# Designing a Nanobody for an Hsp90-Activator-Like Domain, One Edit at a Time

The target is an Activator of Hsp90 ATPase homologue 1/2-like C-terminal domain-containing protein, and the sequence below may be one domain of it. The binder is a nanobody, a single antibody domain that reaches its target mainly through three loops, CDR1, CDR2 and CDR3. Residues are numbered sequentially along each chain as shown.

Target sequence: MKGVRMASGKDLQVSTFGYISRCPVQVYEAIADPRQLERYFATGGVSGRLETGSTVYWDFVDFPGAFPVQVVSATQAEHIELRWGQANELRSVNFEFEPFRNFTRTKLTITEGSWPLTPAGAQEALGSQMGWTGMLSALKAWLEYGVNLRDGFYKQ

Starting binder: QVQLQESGGGLVQAGGSLRLTCALSERLDGPVLMGWFRQPPGKEREFVASLYDPGGDTHYTDSVKGRFTISRDNAENTLYLQMNSLKTEDTAVYYCAALDVNGSVGPDGDFYWGQGTQVTVSS

Predicted complex (target, then binder):
Amino acid sequence: MKGVRMASGKDLQVSTFGYISRCPVQVYEAIADPRQLERYFATGGVSGRLETGSTVYWDFVDFPGAFPVQVVSATQAEHIELRWGQANELRSVNFEFEPFRNFTRTKLTITEGSWPLTPAGAQEALGSQMGWTGMLSALKAWLEYGVNLRDGFYKQ
Amino acid sequence: QVQLQESGGGLVQAGGSLRLTCALSERLDGPVLMGWFRQPPGKEREFVASLYDPGGDTHYTDSVKGRFTISRDNAENTLYLQMNSLKTEDTAVYYCAALDVNGSVGPDGDFYWGQGTQVTVSS
Repeated sequence: MKGVRMASGKDLQVSTFGYISRCPVQVYEAIADPRQLERYFATGGVSGRLETGSTVYWDFVDFPGAFPVQVVSATQAEHIELRWGQANELRSVNFEFEPFRNFTRTKLTITEGSWPLTPAGAQEALGSQMGWTGMLSALKAWLEYGVNLRDGFYKQ
Repeated sequence: QVQLQESGGGLVQAGGSLRLTCALSERLDGPVLMGWFRQPPGKEREFVASLYDPGGDTHYTDSVKGRFTISRDNAENTLYLQMNSLKTEDTAVYYCAALDVNGSVGPDGDFYWGQGTQVTVSS
């Protein structure tokens, strides 16, 4: 079963991946650099660079309202761990960068969890799966073609 | 356009050391990834080491960890690769590479490459 996976125990976790024809540093910087991330994903604005121990804010023109994002760890070209969500129910998001073809390409895996194993939790997990896959697609389009694929994707 | 010129290659016996130098023709504005790649005889070009500016983060391929050190001199606009404890499998043409991270978005984004310098490690 690809895409949505049961976490250990009774919680839901989602996972998605994509291949990008750019080196892991380039892919990492497209996420960590606010001037890039706001061009293809958080198009309402990104308050700062992803640095270990910082809190940044992501805003989306298609879903207004700045979201606080806690940066648990950010190790260039290797991984990023974030936490976000409701103040008392933060979820972890992990970005794993795997080098491919001698550091010239990247497999990026994004995993988020967890949600309770309930109809409401499942709906949220499925929405998250869709959102991160959309982010991967927009990231690939941004790096390889220089375009904002997200523009008009969720709202006309 | 930035141009890269490698030097410092040559013939060395196994266990020896070499220091490769890469002169960049101009300083790249904004974030830069600098690195060394190598092409062993009959094989594809492979990653060796990288250094990210700003911050100085480095990455190394596993086969060179602990033996090779990438560094730079901002005042001289120069990238180095110190290669110690050389092995015959380190024989390759070594290429310096630089990536202007801000300018690498889109279909034309890629590393700037040097012409290469030969390193030959004899047993």

Every structure and every outcome here is computed; nothing has been measured in a laboratory.

How does the starting design sit? In the model, its CDR3 lies across a surface built from target helices and loops. Binder Leu99 packs on target Gln26, Val105 on Trp142 and Leu143, Pro107 on Tyr145, and Phe111 on Cys23. Two CDR3 residues use their backbones: Ser104 hydrogen-bonds to Gln26, and Gly106 to Arg22 and to the backbone of Leu143. From CDR1, Leu33 packs on Val25. From CDR2, Tyr52 packs on Val25 and Gln76 and hydrogen-bonds to Glu29. Framework residues Arg45, Glu46 and Phe47 meet Asn102 and Phe103.

Each design below changes the template, meaning the best design so far. A design that is predicted to bind better becomes the new template; otherwise the template stays.

## 1. L99G

Does L99G leave binding unchanged? No, predicted binding goes down, and by a large margin. Leu99 sits in CDR3, where its nonpolar side chain packs on target Gln26. With Gly99, the model no longer settles on a trustworthy arrangement, so no new contacts can be read from it. Glycine has no side chain to offer, and that loss of packing is the likely problem. The template stays as it is.

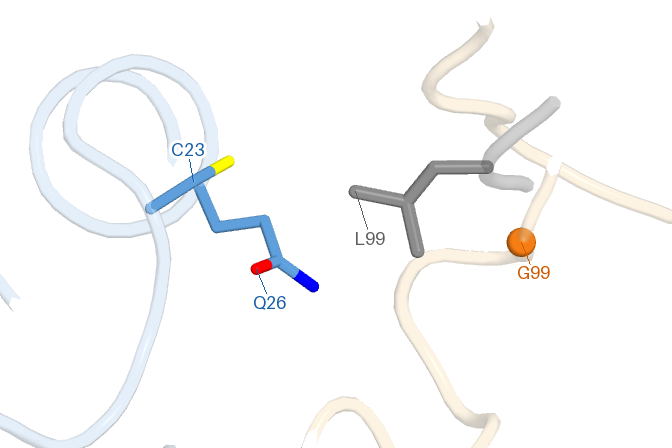
L99G in close-up, with the old side chain in gray, the new residue in orange and target residues Cys23 and Gln26 in blue. In every panel, a dashed line is a polar contact in that particular model; the discussion ignores those that don't recur across predictions.

## 2. D100N

How would D100N change the binder's engagement with the target? It is predicted to leave engagement about the same. Asp100 is next door in CDR3, yet it has no steady contact with the target, and neither does Asn100. The edit removes a negative charge while keeping a similar size. With nothing on the target touching either side chain, a flat result is unsurprising. The template is unchanged.

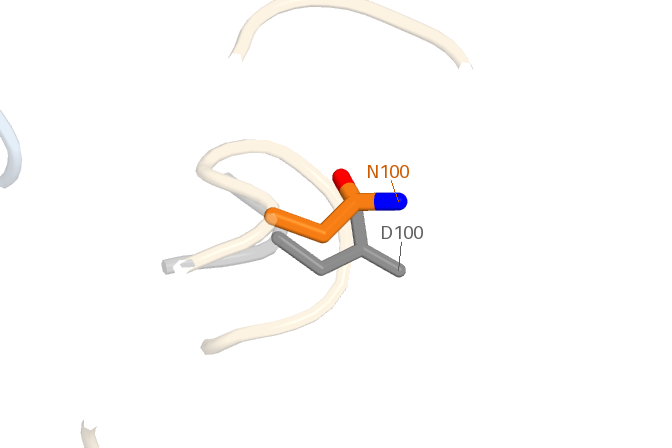
D100N in close-up; no target residue is close enough to be drawn.

## 3. L99F

I only have budget for variants that improve binding. Does L99F qualify? It doesn't; predicted binding goes down sharply. This edit returns to the CDR3 position that packs on target Gln26, now with a larger side chain. Again the model gives no dependable placement for the new residue. Phenylalanine is nonpolar, as leucine is, so greasiness alone does not seem to be enough here; the size or shape of leucine probably matters too. The template still carries Leu99.

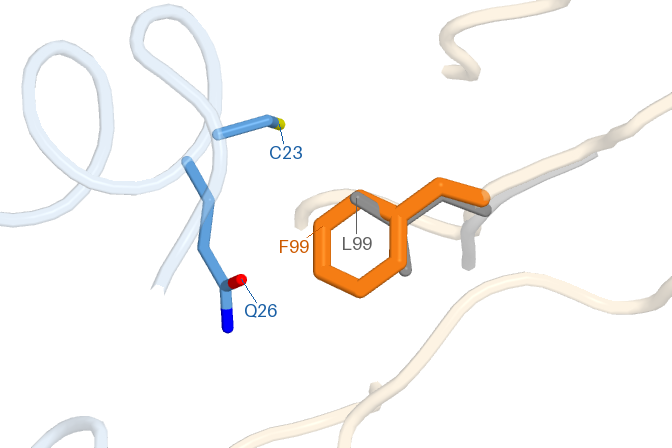
L99F in close-up, with target residues Cys23 and Gln26.

## 4. P54R

Does P54R leave binding unchanged? No, predicted binding goes up, and by a large margin. Pro54, in CDR2, has no steady contact with the target. Arg54 reaches target Arg49 and packs on it. That is a curious partnership, since the two side chains carry the same positive charge, which would normally count against them. Perhaps the packing of the long arginine chain outweighs the repulsion, though the contacts do not fully explain so large a gain. P54R is carried forward into the new template.

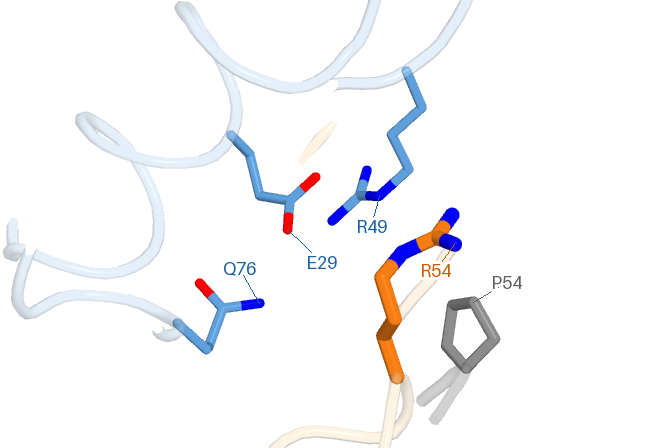
P54R in close-up, with target residues Glu29, Arg49 and Gln76.

## 5. N102Y

How would N102Y change the binder's engagement with the target? It is predicted to leave engagement about the same. In CDR3 of the template, Asn102 hydrogen-bonds to target Gln36. Tyr102 gives up that bond, forms one with Glu29 instead, and packs on Glu29 and Asp33. A larger, aromatic side chain brings more surface, but the exchange of one polar partner for another may come out roughly even. The template keeps Asn102.

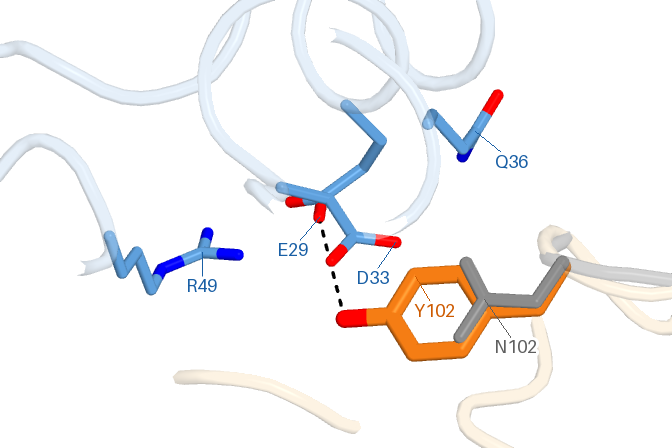
N102Y in close-up, with target residues Glu29, Asp33, Gln36 and Arg49.

## 6. R54L, L99S and S104Y

I only have budget for variants that improve binding. Does the combination of R54L, L99S and S104Y qualify? It doesn't; predicted binding falls a long way. In the template, Arg54 packs on target Arg49, Leu99 packs on Gln26, and Ser104 hydrogen-bonds to Gln26. None of the three replacements has a reliable position in the model. Putting a small polar serine in place of Leu99 may well hurt, given how L99G and L99F fared, but the three edits came together and the blame cannot be divided. All three are dropped.

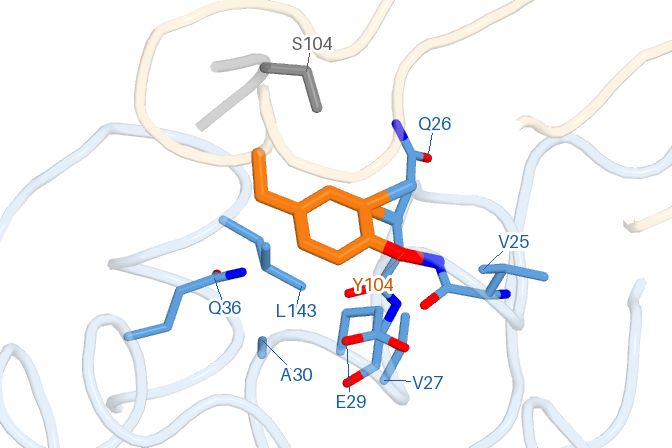
S104Y in close-up, with target residues including Gln26, Glu29, Gln36 and Leu143.

## 7. L33R

Does L33R leave binding unchanged? No, predicted binding drops heavily. Leu33, in CDR1, packs on target Val25. With Arg33 the binder is modelled in a different pose, where the new side chain packs on Phe63, Gly65 and Phe67 and hydrogen-bonds to the backbone of Gly65 and Ala66. So the arginine does find partners, only not at the original site. A charged side chain is probably a poor match for nonpolar Val25. The template retains Leu33.

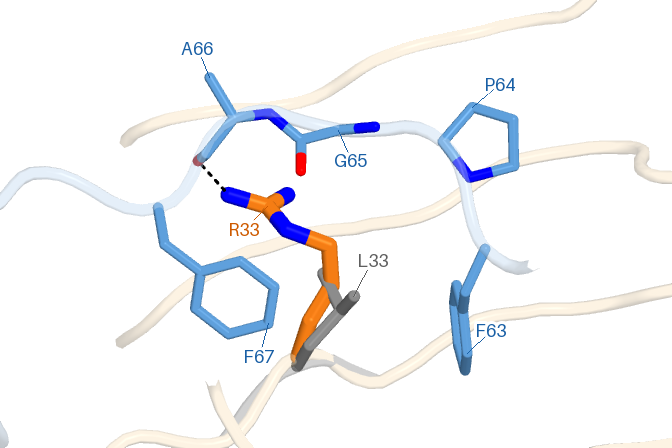
L33R in close-up, with the old binder laid onto the new pose and target residues Phe63 to Phe67.

## 8. D100S, N102Y and V105I

How would D100S, N102Y and V105I together change the binder's engagement with the target? They are predicted to strengthen it. All three lie in CDR3. Residue 100 has no steady target contact before or after. Asn102 loses its hydrogen bond to Gln36, while Tyr102 gains one to Asp33 and packs on Asp33 and Gln36. Ile105 keeps Val105's packing on Trp142 and Leu143 and adds Gln36.

Isoleucine is slightly larger than valine and just as nonpolar, which may help. Since N102Y alone is predicted flat, the gain probably depends on another edit or on the combination; which one is not settled. All three enter the new template.

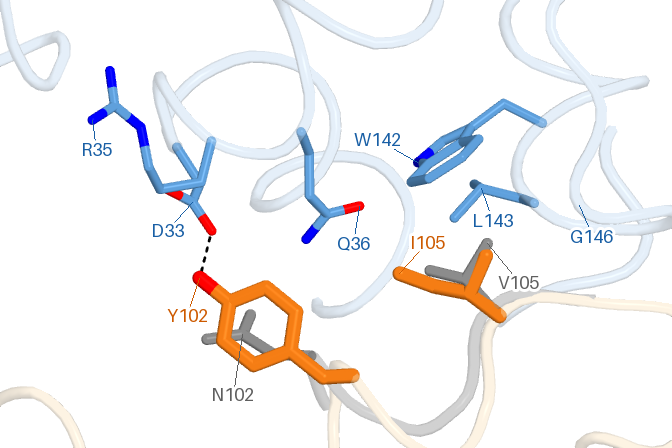
V105I and N102Y in close-up, with target residues including Asp33, Gln36, Trp142 and Leu143.

## 9. S50K, Y102Q and I105F

I only have budget for variants that improve binding. Does the set of S50K, Y102Q and I105F qualify? It doesn't; predicted binding goes down steeply. In the template, Ser50 of CDR2 makes only slight contact with target Phe103. Tyr102 does more, bonding to Asp33 and packing beside Gln36, and Ile105 packs on Gln36, Trp142 and Leu143. The model cannot place any of the three new side chains with confidence. Glutamine lacks tyrosine's aromatic ring, which may be part of the loss, but the edits are not separated. The template stands.

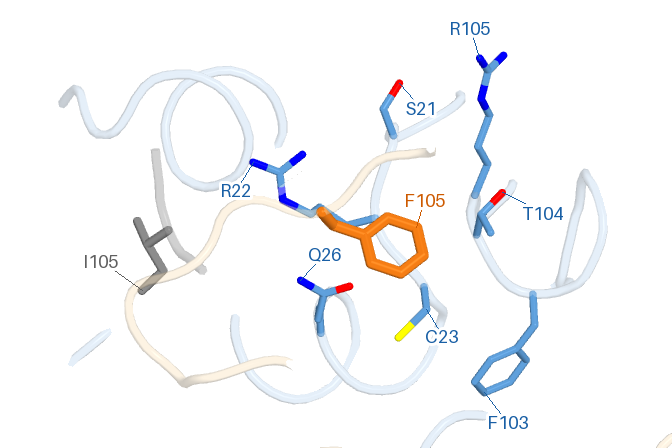
I105F in close-up, laid onto the earlier design's pose, with target residues including Arg22, Cys23, Gln26 and Phe103.

## 10. G106W

Does G106W leave binding unchanged? No, predicted binding goes down by a large margin. Gly106, in CDR3, works through its backbone, hydrogen-bonding to target Arg22 and to the backbone of Leu143. Trp106 keeps the Leu143 bond and packs on Glu144 and Tyr145, but the Arg22 bond disappears. Neighbors suffer too: Tyr102 loses its bond to Asp33 and its packing on Gln36, and Pro107 loses Tyr145. The sheer bulk of tryptophan probably crowds a spot that suits glycine. Gly106 remains in the template.

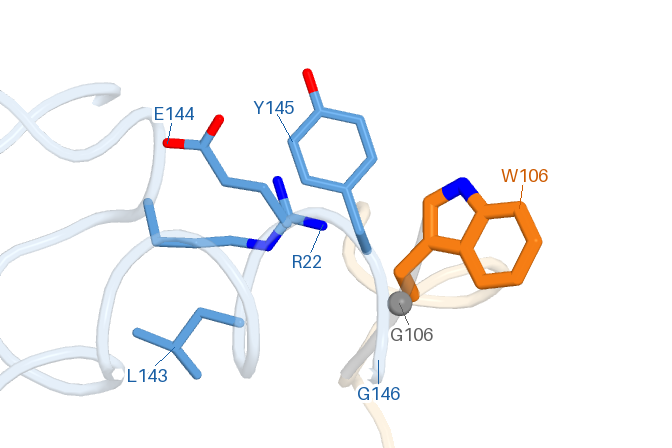
G106W in close-up, with target residues Arg22, Leu143, Glu144, Tyr145 and Gly146.

## 11. Y52F

How would Y52F change the binder's engagement with the target? It is predicted to strengthen it. In CDR2 of the template, Tyr52 packs on target Val25, Glu29 and Gln76 and hydrogen-bonds to Glu29. Phe52 keeps all of that packing but, lacking the hydroxyl group, loses the bond. Val101 also stops packing on Glu29. On paper these are only losses, so the contacts do not explain the gain; perhaps a less polar ring simply suits this packed position better. Y52F joins the template.

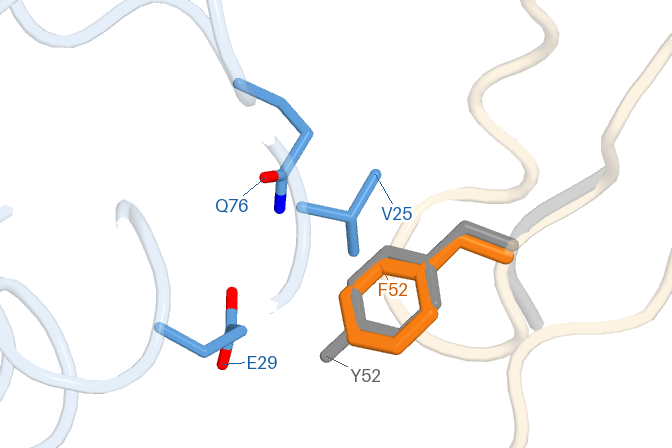
Y52F in close-up, with target residues Val25, Glu29 and Gln76.

## 12. F52N, Y102D and S104W

I only have budget for variants that improve binding. Does the trio F52N, Y102D and S104W qualify? It doesn't; a large drop is predicted. The template's Phe52 packs on target Val25, Glu29 and Gln76. Tyr102 bonds to Asp33 and Arg35 and packs on Arg35 and Gln36. Ser104 bonds to Gln26, and its backbone to Arg22. No replacement has a position worth trusting. Asp102 would bring a negative charge near negatively charged Asp33, a plausible handicap, but the trio cannot be untangled. The template is kept.

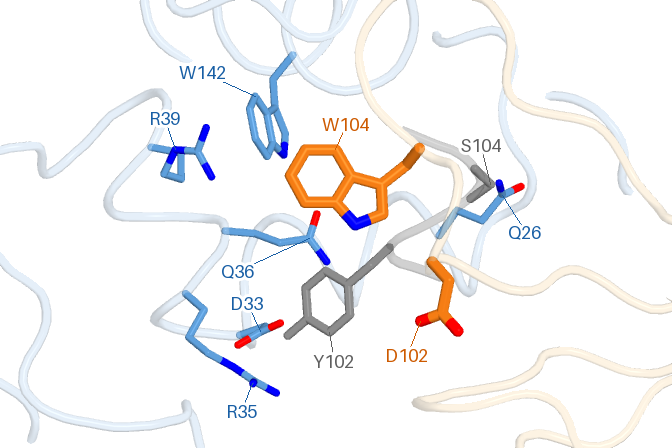
S104W and Y102D in close-up, laid onto the earlier design's pose, with target residues including Gln26, Asp33, Arg35 and Gln36.

## 13. P107Q

Does P107Q leave binding unchanged? Yes, it is predicted to stay about the same. Pro107, late in CDR3, packs on target Tyr145, and Gln107 gives up that packing. Its backbone instead hydrogen-bonds to Arg22, while neighboring Gly106 loses its own backbone bond to the same residue. The bond to Arg22 is in effect handed along the loop, which may be why little changes overall. Pro107 stays in the template.

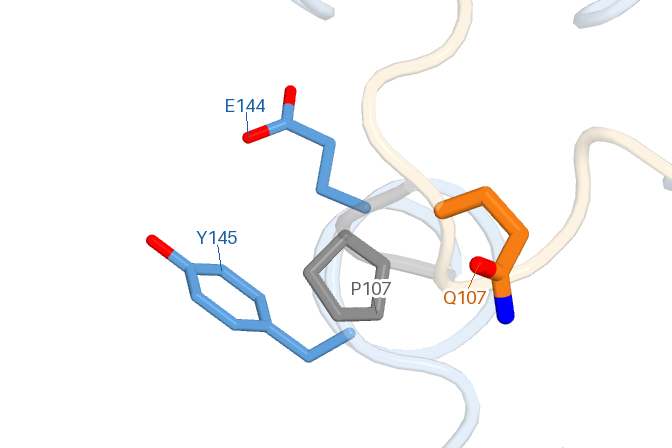
P107Q in close-up, with target residues Glu144 and Tyr145.

## 14. R54K

How would R54K change the binder's engagement with the target? It is predicted to leave engagement about the same. Arg54 packs on target Arg49 despite their like charges, and Lys54 does exactly that too. Both side chains are long and positively charged, so their similar performance makes sense. The template continues with Arg54.

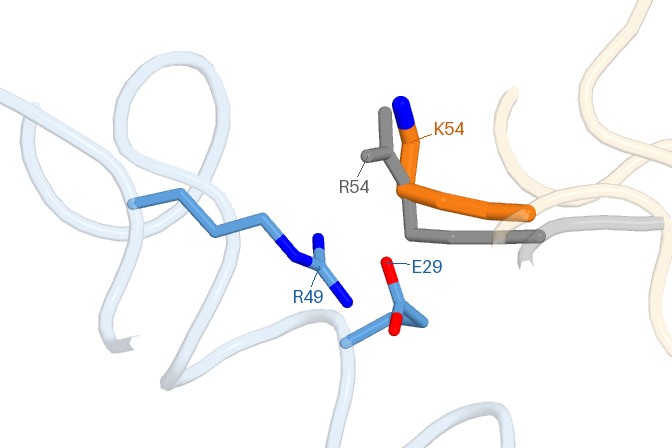
R54K in close-up, with target residues Glu29 and Arg49.

## 15. G106P

I only have budget for variants that improve binding. Does G106P qualify? It doesn't; predicted binding goes down severely. Gly106 again supplies backbone hydrogen bonds to target Arg22 and Leu143. For Pro106 the model offers no arrangement to rely on. Proline is bulkier and more rigid than glycine, and this tight, backbone-driven spot probably tolerates neither. The template holds on to Gly106.

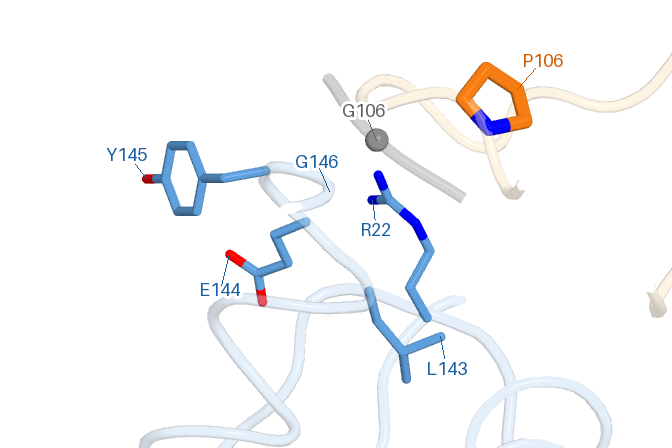
G106P in close-up, with target residues Arg22, Leu143, Glu144, Tyr145 and Gly146.

## 16. L33F, F52S and V101I

Does combining L33F, F52S and V101I leave binding unchanged? No, predicted binding goes down by a wide margin. Phe33 packs on target Val25, as Leu33 does, and adds Glu29. Ser52 keeps only a light touch on Gln76, where Phe52 packs on Val25, Glu29 and Gln76. Residue 101 makes only slight contact either way.

The pose shifts as well. Phe37 gains Phe103 and Phe111 gains Cys23, but Phe47 loses Asn102, Arg54 loses Arg49 and Asp57 loses Gln76. Serine is too small and polar to replace phenylalanine's packing, a likely contributor, though not one this design isolates. None of the edits is kept.

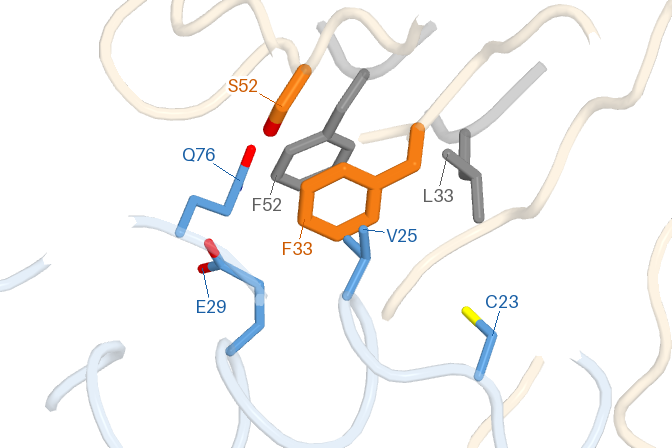
L33F and F52S in close-up, with target residues Cys23, Val25, Glu29 and Gln76.

## 17. L33F, D57F and P107D

How would L33F, D57F and P107D together change the binder's engagement with the target? They are predicted to weaken it greatly. Phe33 packs on target Cys23, Val25 and Phe103, more than Leu33 manages. Phe57 packs on Gln76, just as Asp57 does. Asp107 loses Tyr145 and makes a backbone bond to Arg22, while Gly106 loses its own; Tyr102 also stops packing on Arg35.

P107Q showed a similar exchange at Arg22 with little effect, so the contacts do not account for this fall, and no single edit can be blamed. The template does not change.

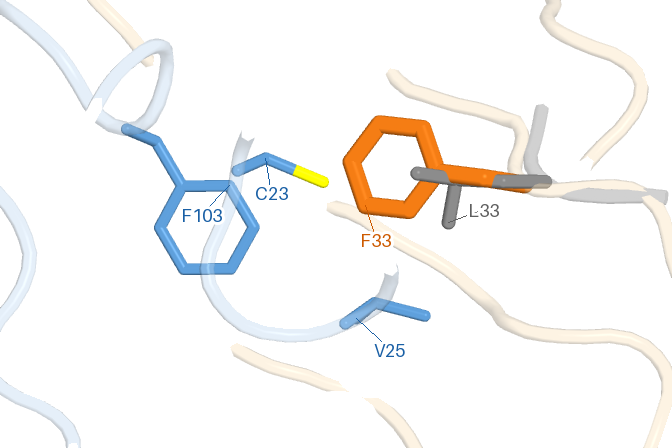
L33F in close-up, with target residues Cys23, Val25 and Phe103.

## The design that comes out on top

The best design is the template from Y52F. It carries P54R, D100S, N102Y, V105I and Y52F, and its predicted binding is far better than that of the start.

Final binder: QVQLQESGGGLVQAGGSLRLTCALSERLDGPVLMGWFRQPPGKEREFVASLFDRGGDTHYTDSVKGRFTISRDNAENTLYLQMNSLKTEDTAVYYCAALSVYGSIGPDGDFYWGQGTQVTVSS

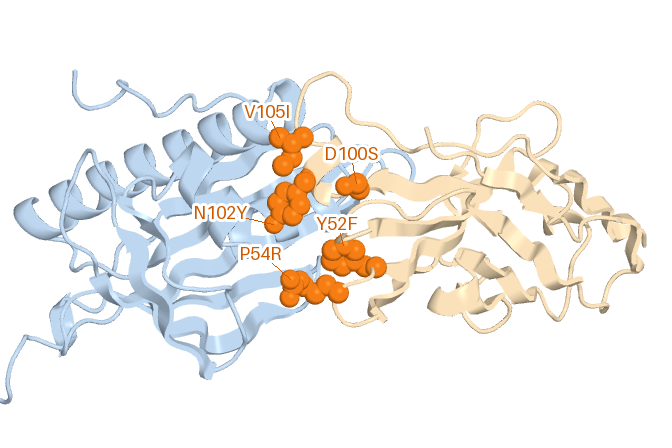
The whole final complex, with the target in pale blue, the binder in pale orange and the side chains that differ from the start as orange spheres.

## What this target wants from a binder

What do the predictions favor? In CDR3, keep leucine at 99, beside target Gln26: glycine and phenylalanine both fail there on their own. Keep glycine at 106, where the backbone meets Arg22 and Leu143; tryptophan and proline each cost a great deal.

In CDR2, position 54 favors a long, positively charged side chain against Arg49, and arginine and lysine do equally well. Position 52 favors a flat aromatic ring over Val25, Glu29 and Gln76, with phenylalanine ahead of tyrosine. Small polar residues there appear only in losing combinations.

In CDR1, leucine at 33 suits Val25. Arginine is a poor choice, and phenylalanine is unproven, having been tried only in company that loses.

Other lessons are softer. Isoleucine at 105 and tyrosine at 102 belong to a winning trio, but neither is shown to be the cause. Position 107 tolerates glutamine, and position 100 tolerates asparagine. Above all, more contacts do not guarantee a better prediction: a side chain must also fit without disturbing its neighbors.